Biochemist: The target is molybdenum cofactor biosynthesis protein B from Companilactobacillus, or possibly one domain of it: MIDFGIITVSDTRTEVTDKSGQYIQTAMTEAGNNFVKKYIVKDDAQQITDAYNQLLTTSCKLILVNGGTGIARRDVTIDTLEPKFIKVIPGFGEYFRRISVDDIGLKALVSGAAAGITDSDQICYLLPGSTNACKTALEQIILPDLEHLIKEITK

The starting binder is a nanobody: QVQLQESGGGSVQAGGSLTLSCAASGYSFTIYWMGWFRQAPGKENEGVAAIFVDTGTTTYADSVKGRFTISRDNAKDTVYLRMNSLKPEDTAIYYCASLIKPEGRRSPRVYWGQGTQVTVSS

In silico complex, binder last:
């Protein structure tokens, strides 16, 4: 249906231990989409930027970033990527946090999440690193609306 | 620059009450939710209560439900936490937190206050 890429942001995860990246790839592929590329990068602004820029040049219509969105000083994903979006989707993070309260309680409210449109007219989601957070985002928000959103950005 | 300022902390005997307040200030901004988190010595930060500005919906941690009430001043960007039937276990630094979008920013972000100490003695 659409081409997608993944960026996992973690100081510690490897290809074998990246459960969230593996979940995202499996869930998206089972939904009929085409996996293009995954990067695993450190919680480092330059590495995150480099992976993002690589995906800007691909056939991806969707970029799914997980990790580095918390409140720690090393959590730089949103601060790094959000300024690069040509348009922000302001409702995504708000909705994600609100539905996450039902699952993990009030700590969900401080979970970082954002979404926007890239210079290459792709949708980019910035998600928390836990597999549970990725499941919530994909199953309850991203996948249900994906066809509509792709139609809107390709008009 | 958006800032959050807490007030109302202090010391109280078990069974007593305190009301915390938190005001958001700055130039032009939009608030999406306001809430309270706390951190006791040697423990992780935990959520206490929050109110969503658009719906007025409130949510509470199980440990404070029925004892604490969060409310918001309609005319001001101020949230209150009324804490009744306080227990020694409620002793912590209480932090105001809020999801705020300042004018000029592309998306909202979580802002934190400096914290106010609440001490409940037996």
């Amino acid at each position: 249906m659409i081409d997608f890429g993944i960026i996992t942001v973690s100081d510690t995860r490897t290809e074998v231990t990246d459960k969230s990246g593996q979940y995202i790839q499996t869930a998206m592929t089972e939904a009929g989409n085409n996996f293009v590329k995954k990067y695993i990068v450190k919680d480092d602004a330059q590495q995150i930027t480099d992976a993002y820029n690589q995906l800007l040049t691909t056939s991806c219509k969707l970029i799914l970033v997980n990790g580095g969105t918390g409140i720690a000083r090393r959590d730089v994903t949103i601060d790094t990527l959000e300024p690069k979006f040509i348009k922000v989707i302001p409702g995504f993070g708000e909705y994600f946090r609100r539905i996450s309260v039902d699952d993990i309680g009030l700590k969900a409210l401080v979970s970082g999440a954002a979404a926007g449109i890239t210079d290459s007219d792709q949708i980019c989601y910035l998600l928390p690193g836990s597999t549970n957070a990725c499941k919530t985002a994909l199953e309850q928000i991203i996948l249900p609306d994906l066809e509509h959103l792709i139609k809107e950005i390709t008009k | 620059q958006v800032q959050l300022q807490e007030s109302g902390g202090g010391s109280v005997q078990a069974g007593g009450s305190l009301t915390l307040s938190c005001a958001a200030s700055g130039y032009s901004f939009t608030i999406y939710w306001m809430g309270w988190f706390r951190q006791a010595p040697g423990k992780e930060n935990e959520g206490v209560a929050a109110i969503f500005v658009d719906t007025g919906t409130t949510t509470y941690a199980d440990s404070v439900k029925g004892r604490f009430t969060i409310s918001r001043d309609n005319a001001k960007d101020t949230v209150y936490l009324r804490m009744n039937s306080l227990k020694p276990e409620d002793t912590a630094i209480y932090y105001c937190a809020s999801l705020i979008k300042p004018e000029g920013r592309r998306s909202p972000r979580v802002y934190w206050g400096q914290g106010t100490q609440v001490t409940v003695s037996s």

How does it sit?

Structural biologist: Nothing here is measured in a lab: the structures are predictions, and each effect is judged from the modelled interface. Numbering runs sequentially along each chain, without an antibody scheme.

The nanobody lies mainly against helices. Its CDR1 residues Tyr32 and Trp33 touch target Glu94 and Leu109, respectively. In CDR2, Phe52 rests against target Arg98 and Leu109, Asp54 forms a salt bridge with Arg98, and Thr59 meets Leu106. CDR3 reaches target Asp79 and the stretch from Glu82 to Val88, while framework residues Phe37 and Trp112 help cover target Val110.

Biochemist: With that as the template, what does p.Asp54Gly do?

Structural biologist: Predicted binding is weaker. Glycine removes the CDR2 carboxylate that pairs with target Arg98, and the nanobody can no longer be placed reliably. The lost charge or a looser loop could be responsible, but there are no dependable new contacts to tell us. The template keeps Asp54.

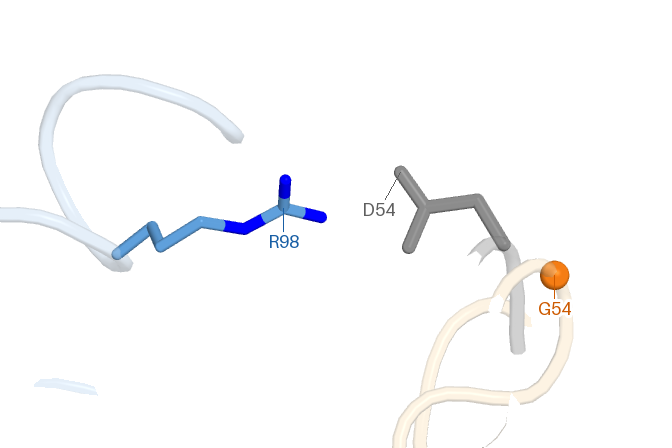
The p.Asp54Gly site with target Arg98, showing the old side chain in gray, the new one in orange and target residues in blue. The close-ups each come from a single predicted structure, whose polar contacts are dashed; the description keeps to bonds found in a majority of the models.

Biochemist: What about p.Tyr32Glu, in CDR1?

Structural biologist: Computed binding goes up sharply. Tyrosine simply rests against target Glu94. Glutamate keeps that contact and adds a salt bridge to target Arg97, which seems to outweigh having two acids close together. Other contacts shift too: binder Trp33 gains a hydrogen bond to the backbone of target Leu109, while the framework loses some packing. This design becomes the template.

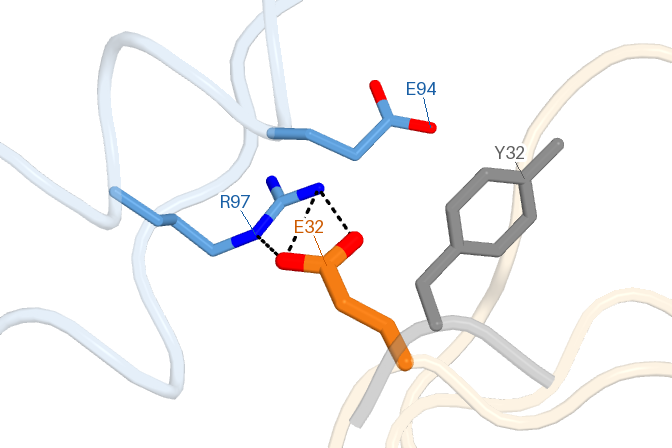
The p.Tyr32Glu substitution beside target Glu94 and Arg97.

Biochemist: And p.Ser107Gly, in CDR3?

Structural biologist: It is predicted to be neutral. Serine hydrogen-bonds to target Glu82 through both side chain and backbone, whereas glycine only grazes it. Those bonds apparently add little, perhaps because water can satisfy the same groups. The template is unchanged.

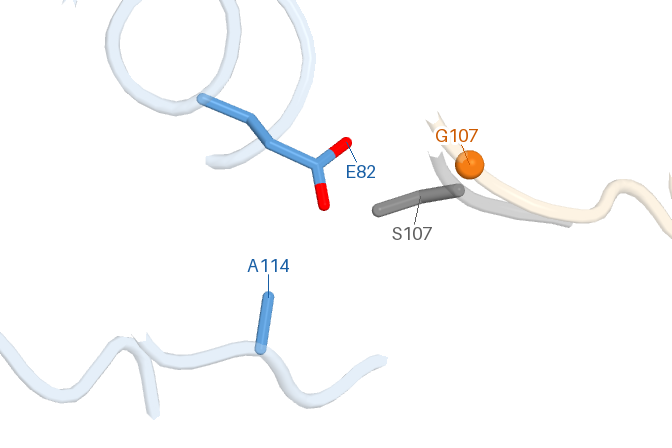
The p.Ser107Gly site with target Glu82 and Ala114.

Biochemist: How does p.Ser107Ala compare?

Structural biologist: Predicted binding again stays about level. Alanine retains the backbone hydrogen bond to target Glu82 but has no hydroxyl for the other, and binder Arg106 loses its bond to the Glu82 backbone. The hydroxyl looks dispensable, though Ser107 stays in the template.

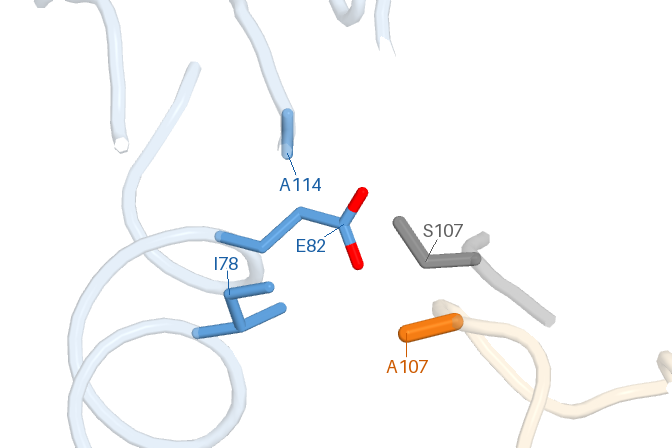
The p.Ser107Ala substitution with target Ile78, Glu82 and Ala114.

Biochemist: What happens with p.Glu32His?

Structural biologist: That design is a much poorer predicted binder. Histidine touches target Glu94 and hydrogen-bonds to it, but the salt bridge to target Arg97 disappears, as does the bond from binder Trp33 to the target backbone. I infer that pairing with Arg97 is worth more than relieving the repulsion from Glu94. We keep Glu32.

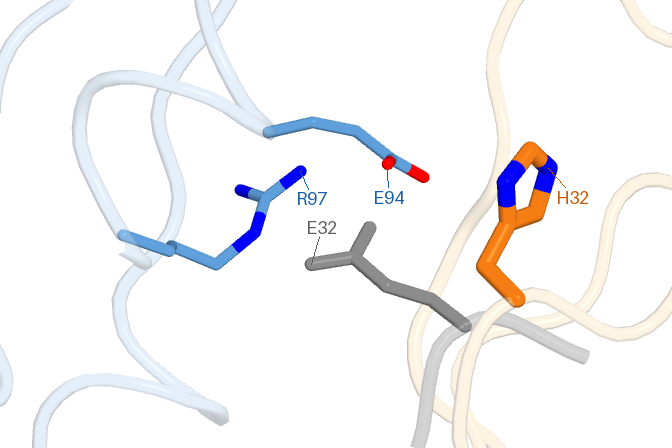
The p.Glu32His substitution near target Glu94 and Arg97.

Biochemist: In CDR2, how does p.Ala50Val fare?

Structural biologist: It is expected to reduce affinity greatly. Alanine just brushes target Leu106 and Leu109, and with valine the prediction settles on no trustworthy arrangement. Light contact need not mean spare room: a branched side chain may crowd those leucines or its own neighbours. Ala50 remains.

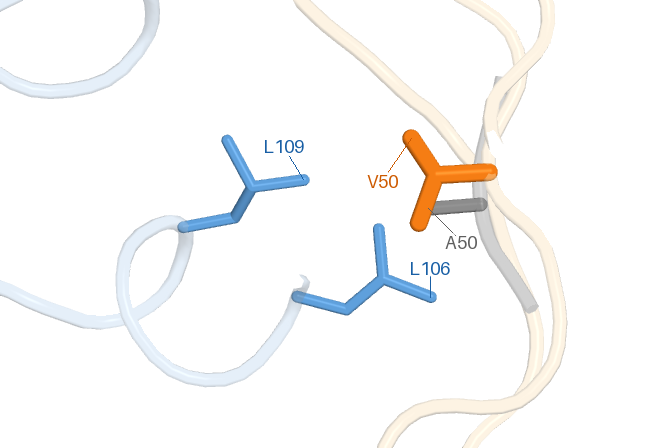
The p.Ala50Val substitution with target Leu106 and Leu109.

Biochemist: And p.Trp33Val, in CDR1?

Structural biologist: Computed binding drops steeply. Tryptophan both lies against target Leu109 and hydrogen-bonds to its backbone. Valine has neither the broad ring nor a side-chain donor, and the docking becomes uncertain. Both features may matter, but this substitution cannot separate them. The template retains Trp33.

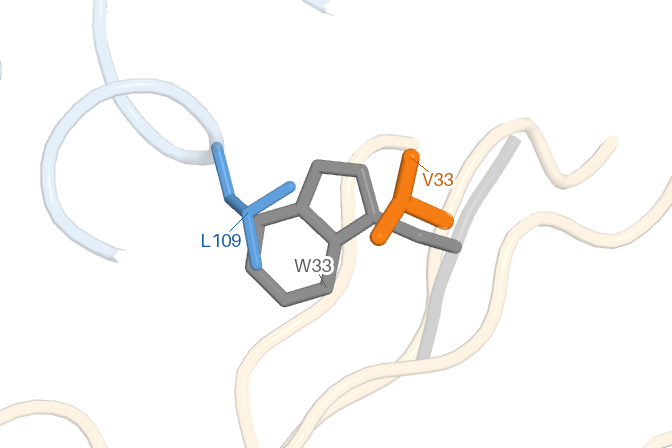
The p.Trp33Val substitution next to target Leu109.

Biochemist: What does p.Phe52Leu give?

Structural biologist: A poorer predicted binder. In the template, this CDR2 ring spans target Arg98, Val101 and Leu109. Leucine makes only glancing contact with Arg98 and Leu109, and binder Val110 also loses its contact with the target's own Val110. Being hydrophobic seems insufficient without the ring's reach, so Phe52 stays.

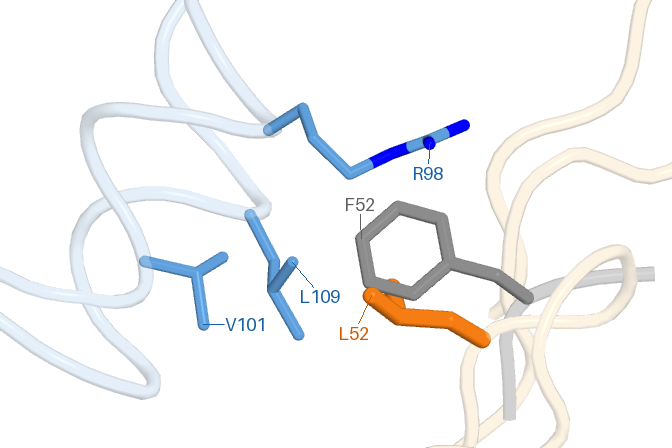
The p.Phe52Leu substitution among target Arg98, Val101 and Leu109.

Biochemist: Back in CDR3, what about p.Arg105Asn?

Structural biologist: Predicted binding is essentially unchanged. Neither arginine nor asparagine makes a lasting contact with the target, which fits a position contributing little to the interface. The substitution is not carried forward.

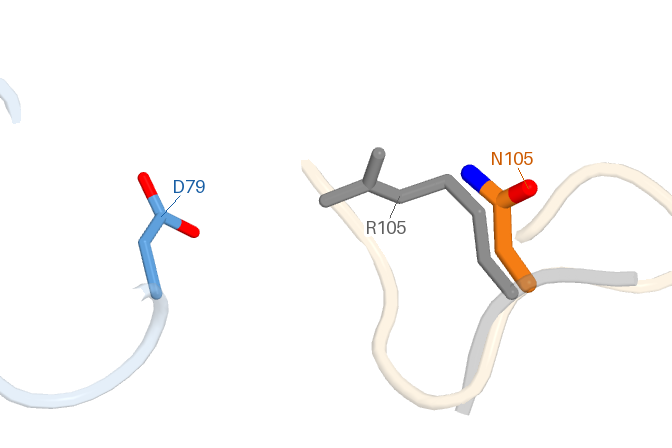
The p.Arg105Asn substitution with target Asp79.

Biochemist: And next door, p.Arg106Tyr?

Structural biologist: This is predicted to be neutral as well. Arginine hydrogen-bonds to the backbone of target Glu82 and Phe85 and leans on both, along with Val88. Tyrosine keeps only the Val88 contact. The contacts don't explain why so much can go at so little cost. Arg106 is kept.

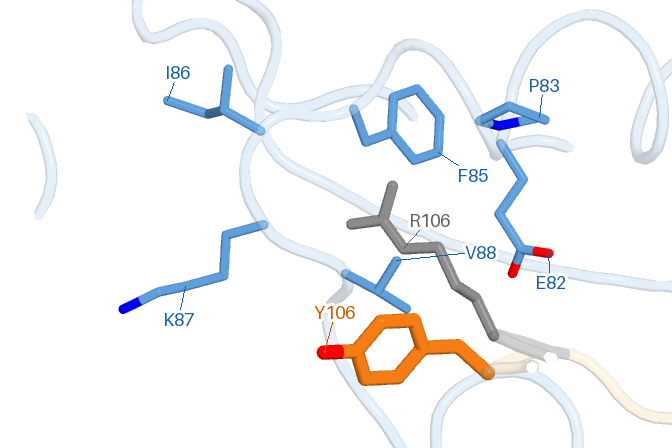
The p.Arg106Tyr substitution with target Glu82, Pro83, Phe85, Ile86, Lys87 and Val88.

Biochemist: What is the effect of p.Leu99Arg, also in CDR3?

Structural biologist: It is expected to enhance affinity. Leucine lies against target Arg97. Arginine preserves that contact and also hydrogen-bonds to the backbone of target Leu109, Val110 and Ser111, where a helix gives way to a loop. Carbonyls at a helix end suit a positive group with several donors, which probably offsets the like charge of Arg97.

Binder Asp54 loses its salt bridge to target Arg98 here, so that bridge alone may not explain the glycine result. This design is the new template.

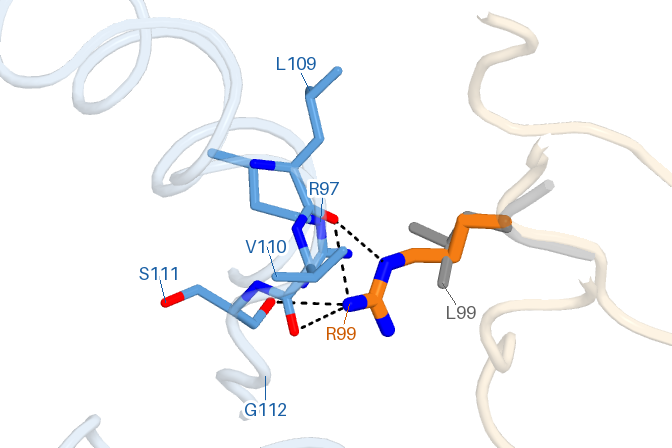
The p.Leu99Arg substitution with target Arg97, Leu109, Val110, Ser111 and Gly112.

Biochemist: On that template, how does p.Glu32Gln do?

Structural biologist: Predicted binding is far weaker. Glutamine has nearly the shape of glutamate without the charge. Like histidine, it hydrogen-bonds to target Glu94 and forms no salt bridge with target Arg97. Binder Trp33 and Arg99 both lose their bonds to the backbone of target Leu109, and the return of the Asp54 bridge does not compensate. This strengthens the case for a negative charge, and Glu32 stays.

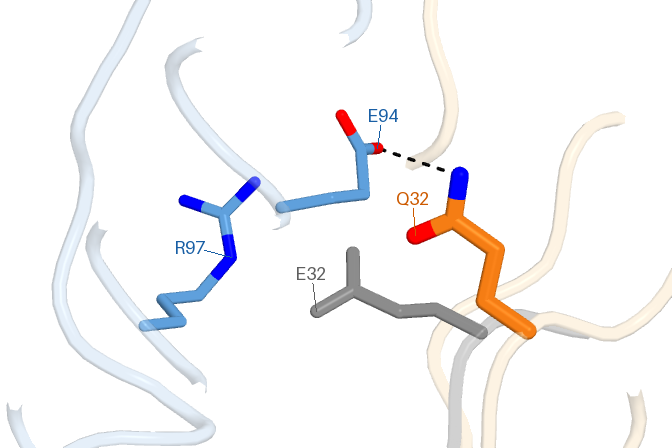
The p.Glu32Gln substitution beside target Glu94 and Arg97.

Biochemist: And p.Arg99Glu?

Structural biologist: It is predicted to be strongly deleterious. An acid might seem a good partner for target Arg97, but the complex no longer takes up a credible arrangement. Unlike arginine, a carboxylate cannot donate hydrogen bonds to the carbonyls of target Leu109, Val110 and Ser111. Unlike leucine, it would probably repel them. The template keeps Arg99.

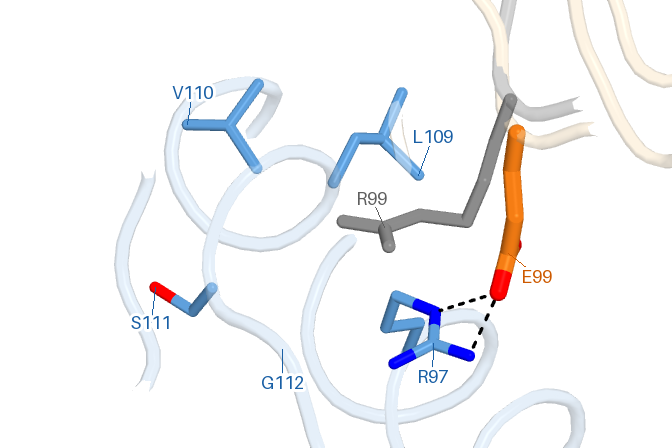
The p.Arg99Glu substitution with target Arg97, Leu109, Val110, Ser111 and Gly112.

Biochemist: What comes of p.Ser107Thr?

Structural biologist: Computed binding holds roughly steady. Threonine trades serine's hydrogen bond to target Glu82 for simple packing against it. Elsewhere, binder Arg106 forms a salt bridge with Glu82, Asp54 regains target Arg98, and Phe37 touches target Val110, all without net benefit. Position 107 seems to accept a range of small residues, and the template stands.

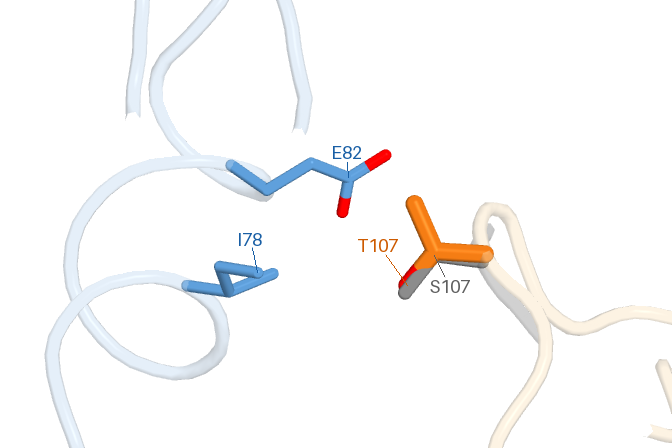
The p.Ser107Thr substitution with target Ile78 and Glu82.

Biochemist: How about p.Pro102Thr, in the same loop?

Structural biologist: That design is a better predicted binder, although neither residue is in sustained contact with the target. Binder Phe37 gains contact with target Val110, Asp54 recovers its bridge to target Arg98, and the Ser107 backbone bonds to target Glu82. Removing proline's constraint may let CDR3 settle differently. However, the first two gains also appear with the neutral p.Ser107Thr, so the contacts leave the cause open. The template now includes Thr102.

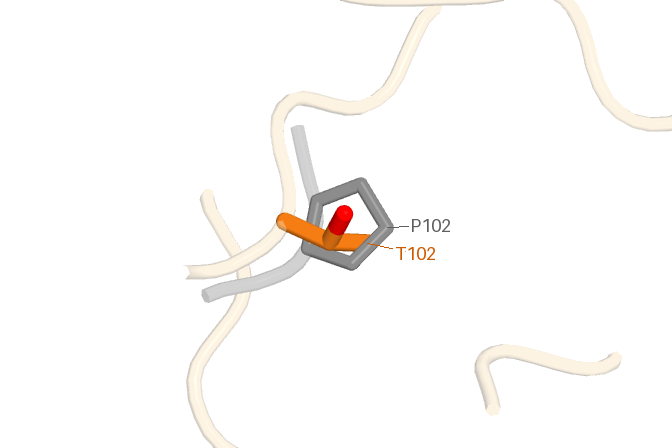
The p.Pro102Thr substitution, with no target residue close enough to be drawn.

Biochemist: And p.Ser107Lys?

Structural biologist: Computed binding goes down a long way. Lysine gives up serine's hydrogen bonds to target Glu82 and forms a salt bridge with target Asp79 instead. Meanwhile, binder Arg99 loses its bonds to the backbone of target Leu109, Val110 and Ser111. Since glycine does without the Glu82 bonds at no clear cost, the likelier problem is that the long, charged side chain shifts CDR3 and dislodges Arg99. Ser107 stays.

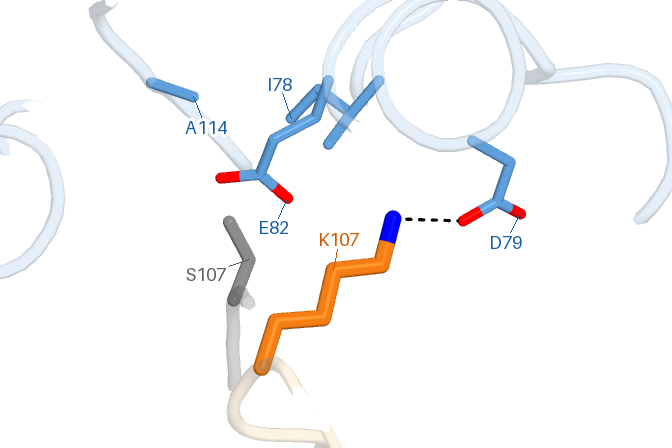
The p.Ser107Lys substitution with target Ile78, Asp79, Glu82 and Ala114.

Biochemist: Which design comes out best overall?

Structural biologist: The one carrying p.Tyr32Glu + p.Leu99Arg + p.Pro102Thr. It is a far better predicted binder than the starting nanobody, and its interface is modelled with confidence.

Its sequence is: QVQLQESGGGSVQAGGSLTLSCAASGYSFTIEWMGWFRQAPGKENEGVAAIFVDTGTTTYADSVKGRFTISRDNAKDTVYLRMNSLKPEDTAIYYCASRIKTEGRRSPRVYWGQGTQVTVSS

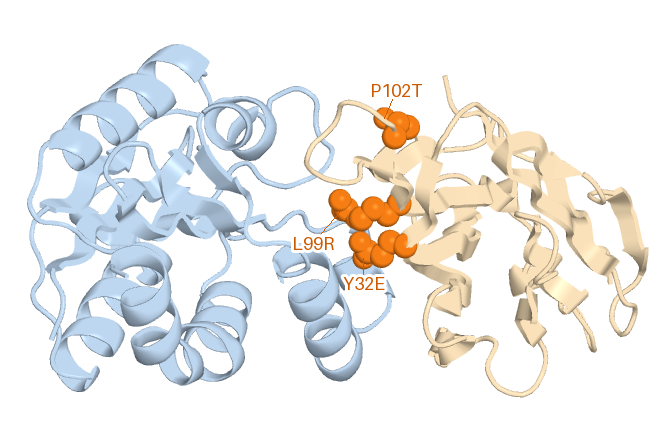
The whole final complex, with the target in pale blue, the binder in pale orange and side chains that differ from the start as orange spheres.

Biochemist: So what does this target want from a binder?

Structural biologist: The predictions favor an interface centred on target Arg97 and the helix end around Leu109. They favor an acid at binder position 32 to pair with Arg97, and arginine at 99 to donate hydrogen bonds to the backbone of target Leu109 through Ser111. Around these, they favor the large rings of binder Trp33 and Phe52 against Leu109, a small alanine at 50, and aspartate over glycine at 54, near target Arg98. Threonine is preferred to proline at binder position 102, probably for an indirect reason.

Binder positions 105 and 106 tolerate the replacements tried, and 107 accepts small side chains. The predictions argue against removing the charge at 32, putting an acid at 99, shrinking the aromatic residues, enlarging 50 or placing lysine at 107, where the new salt bridge comes with the loss of contacts that appear to matter more.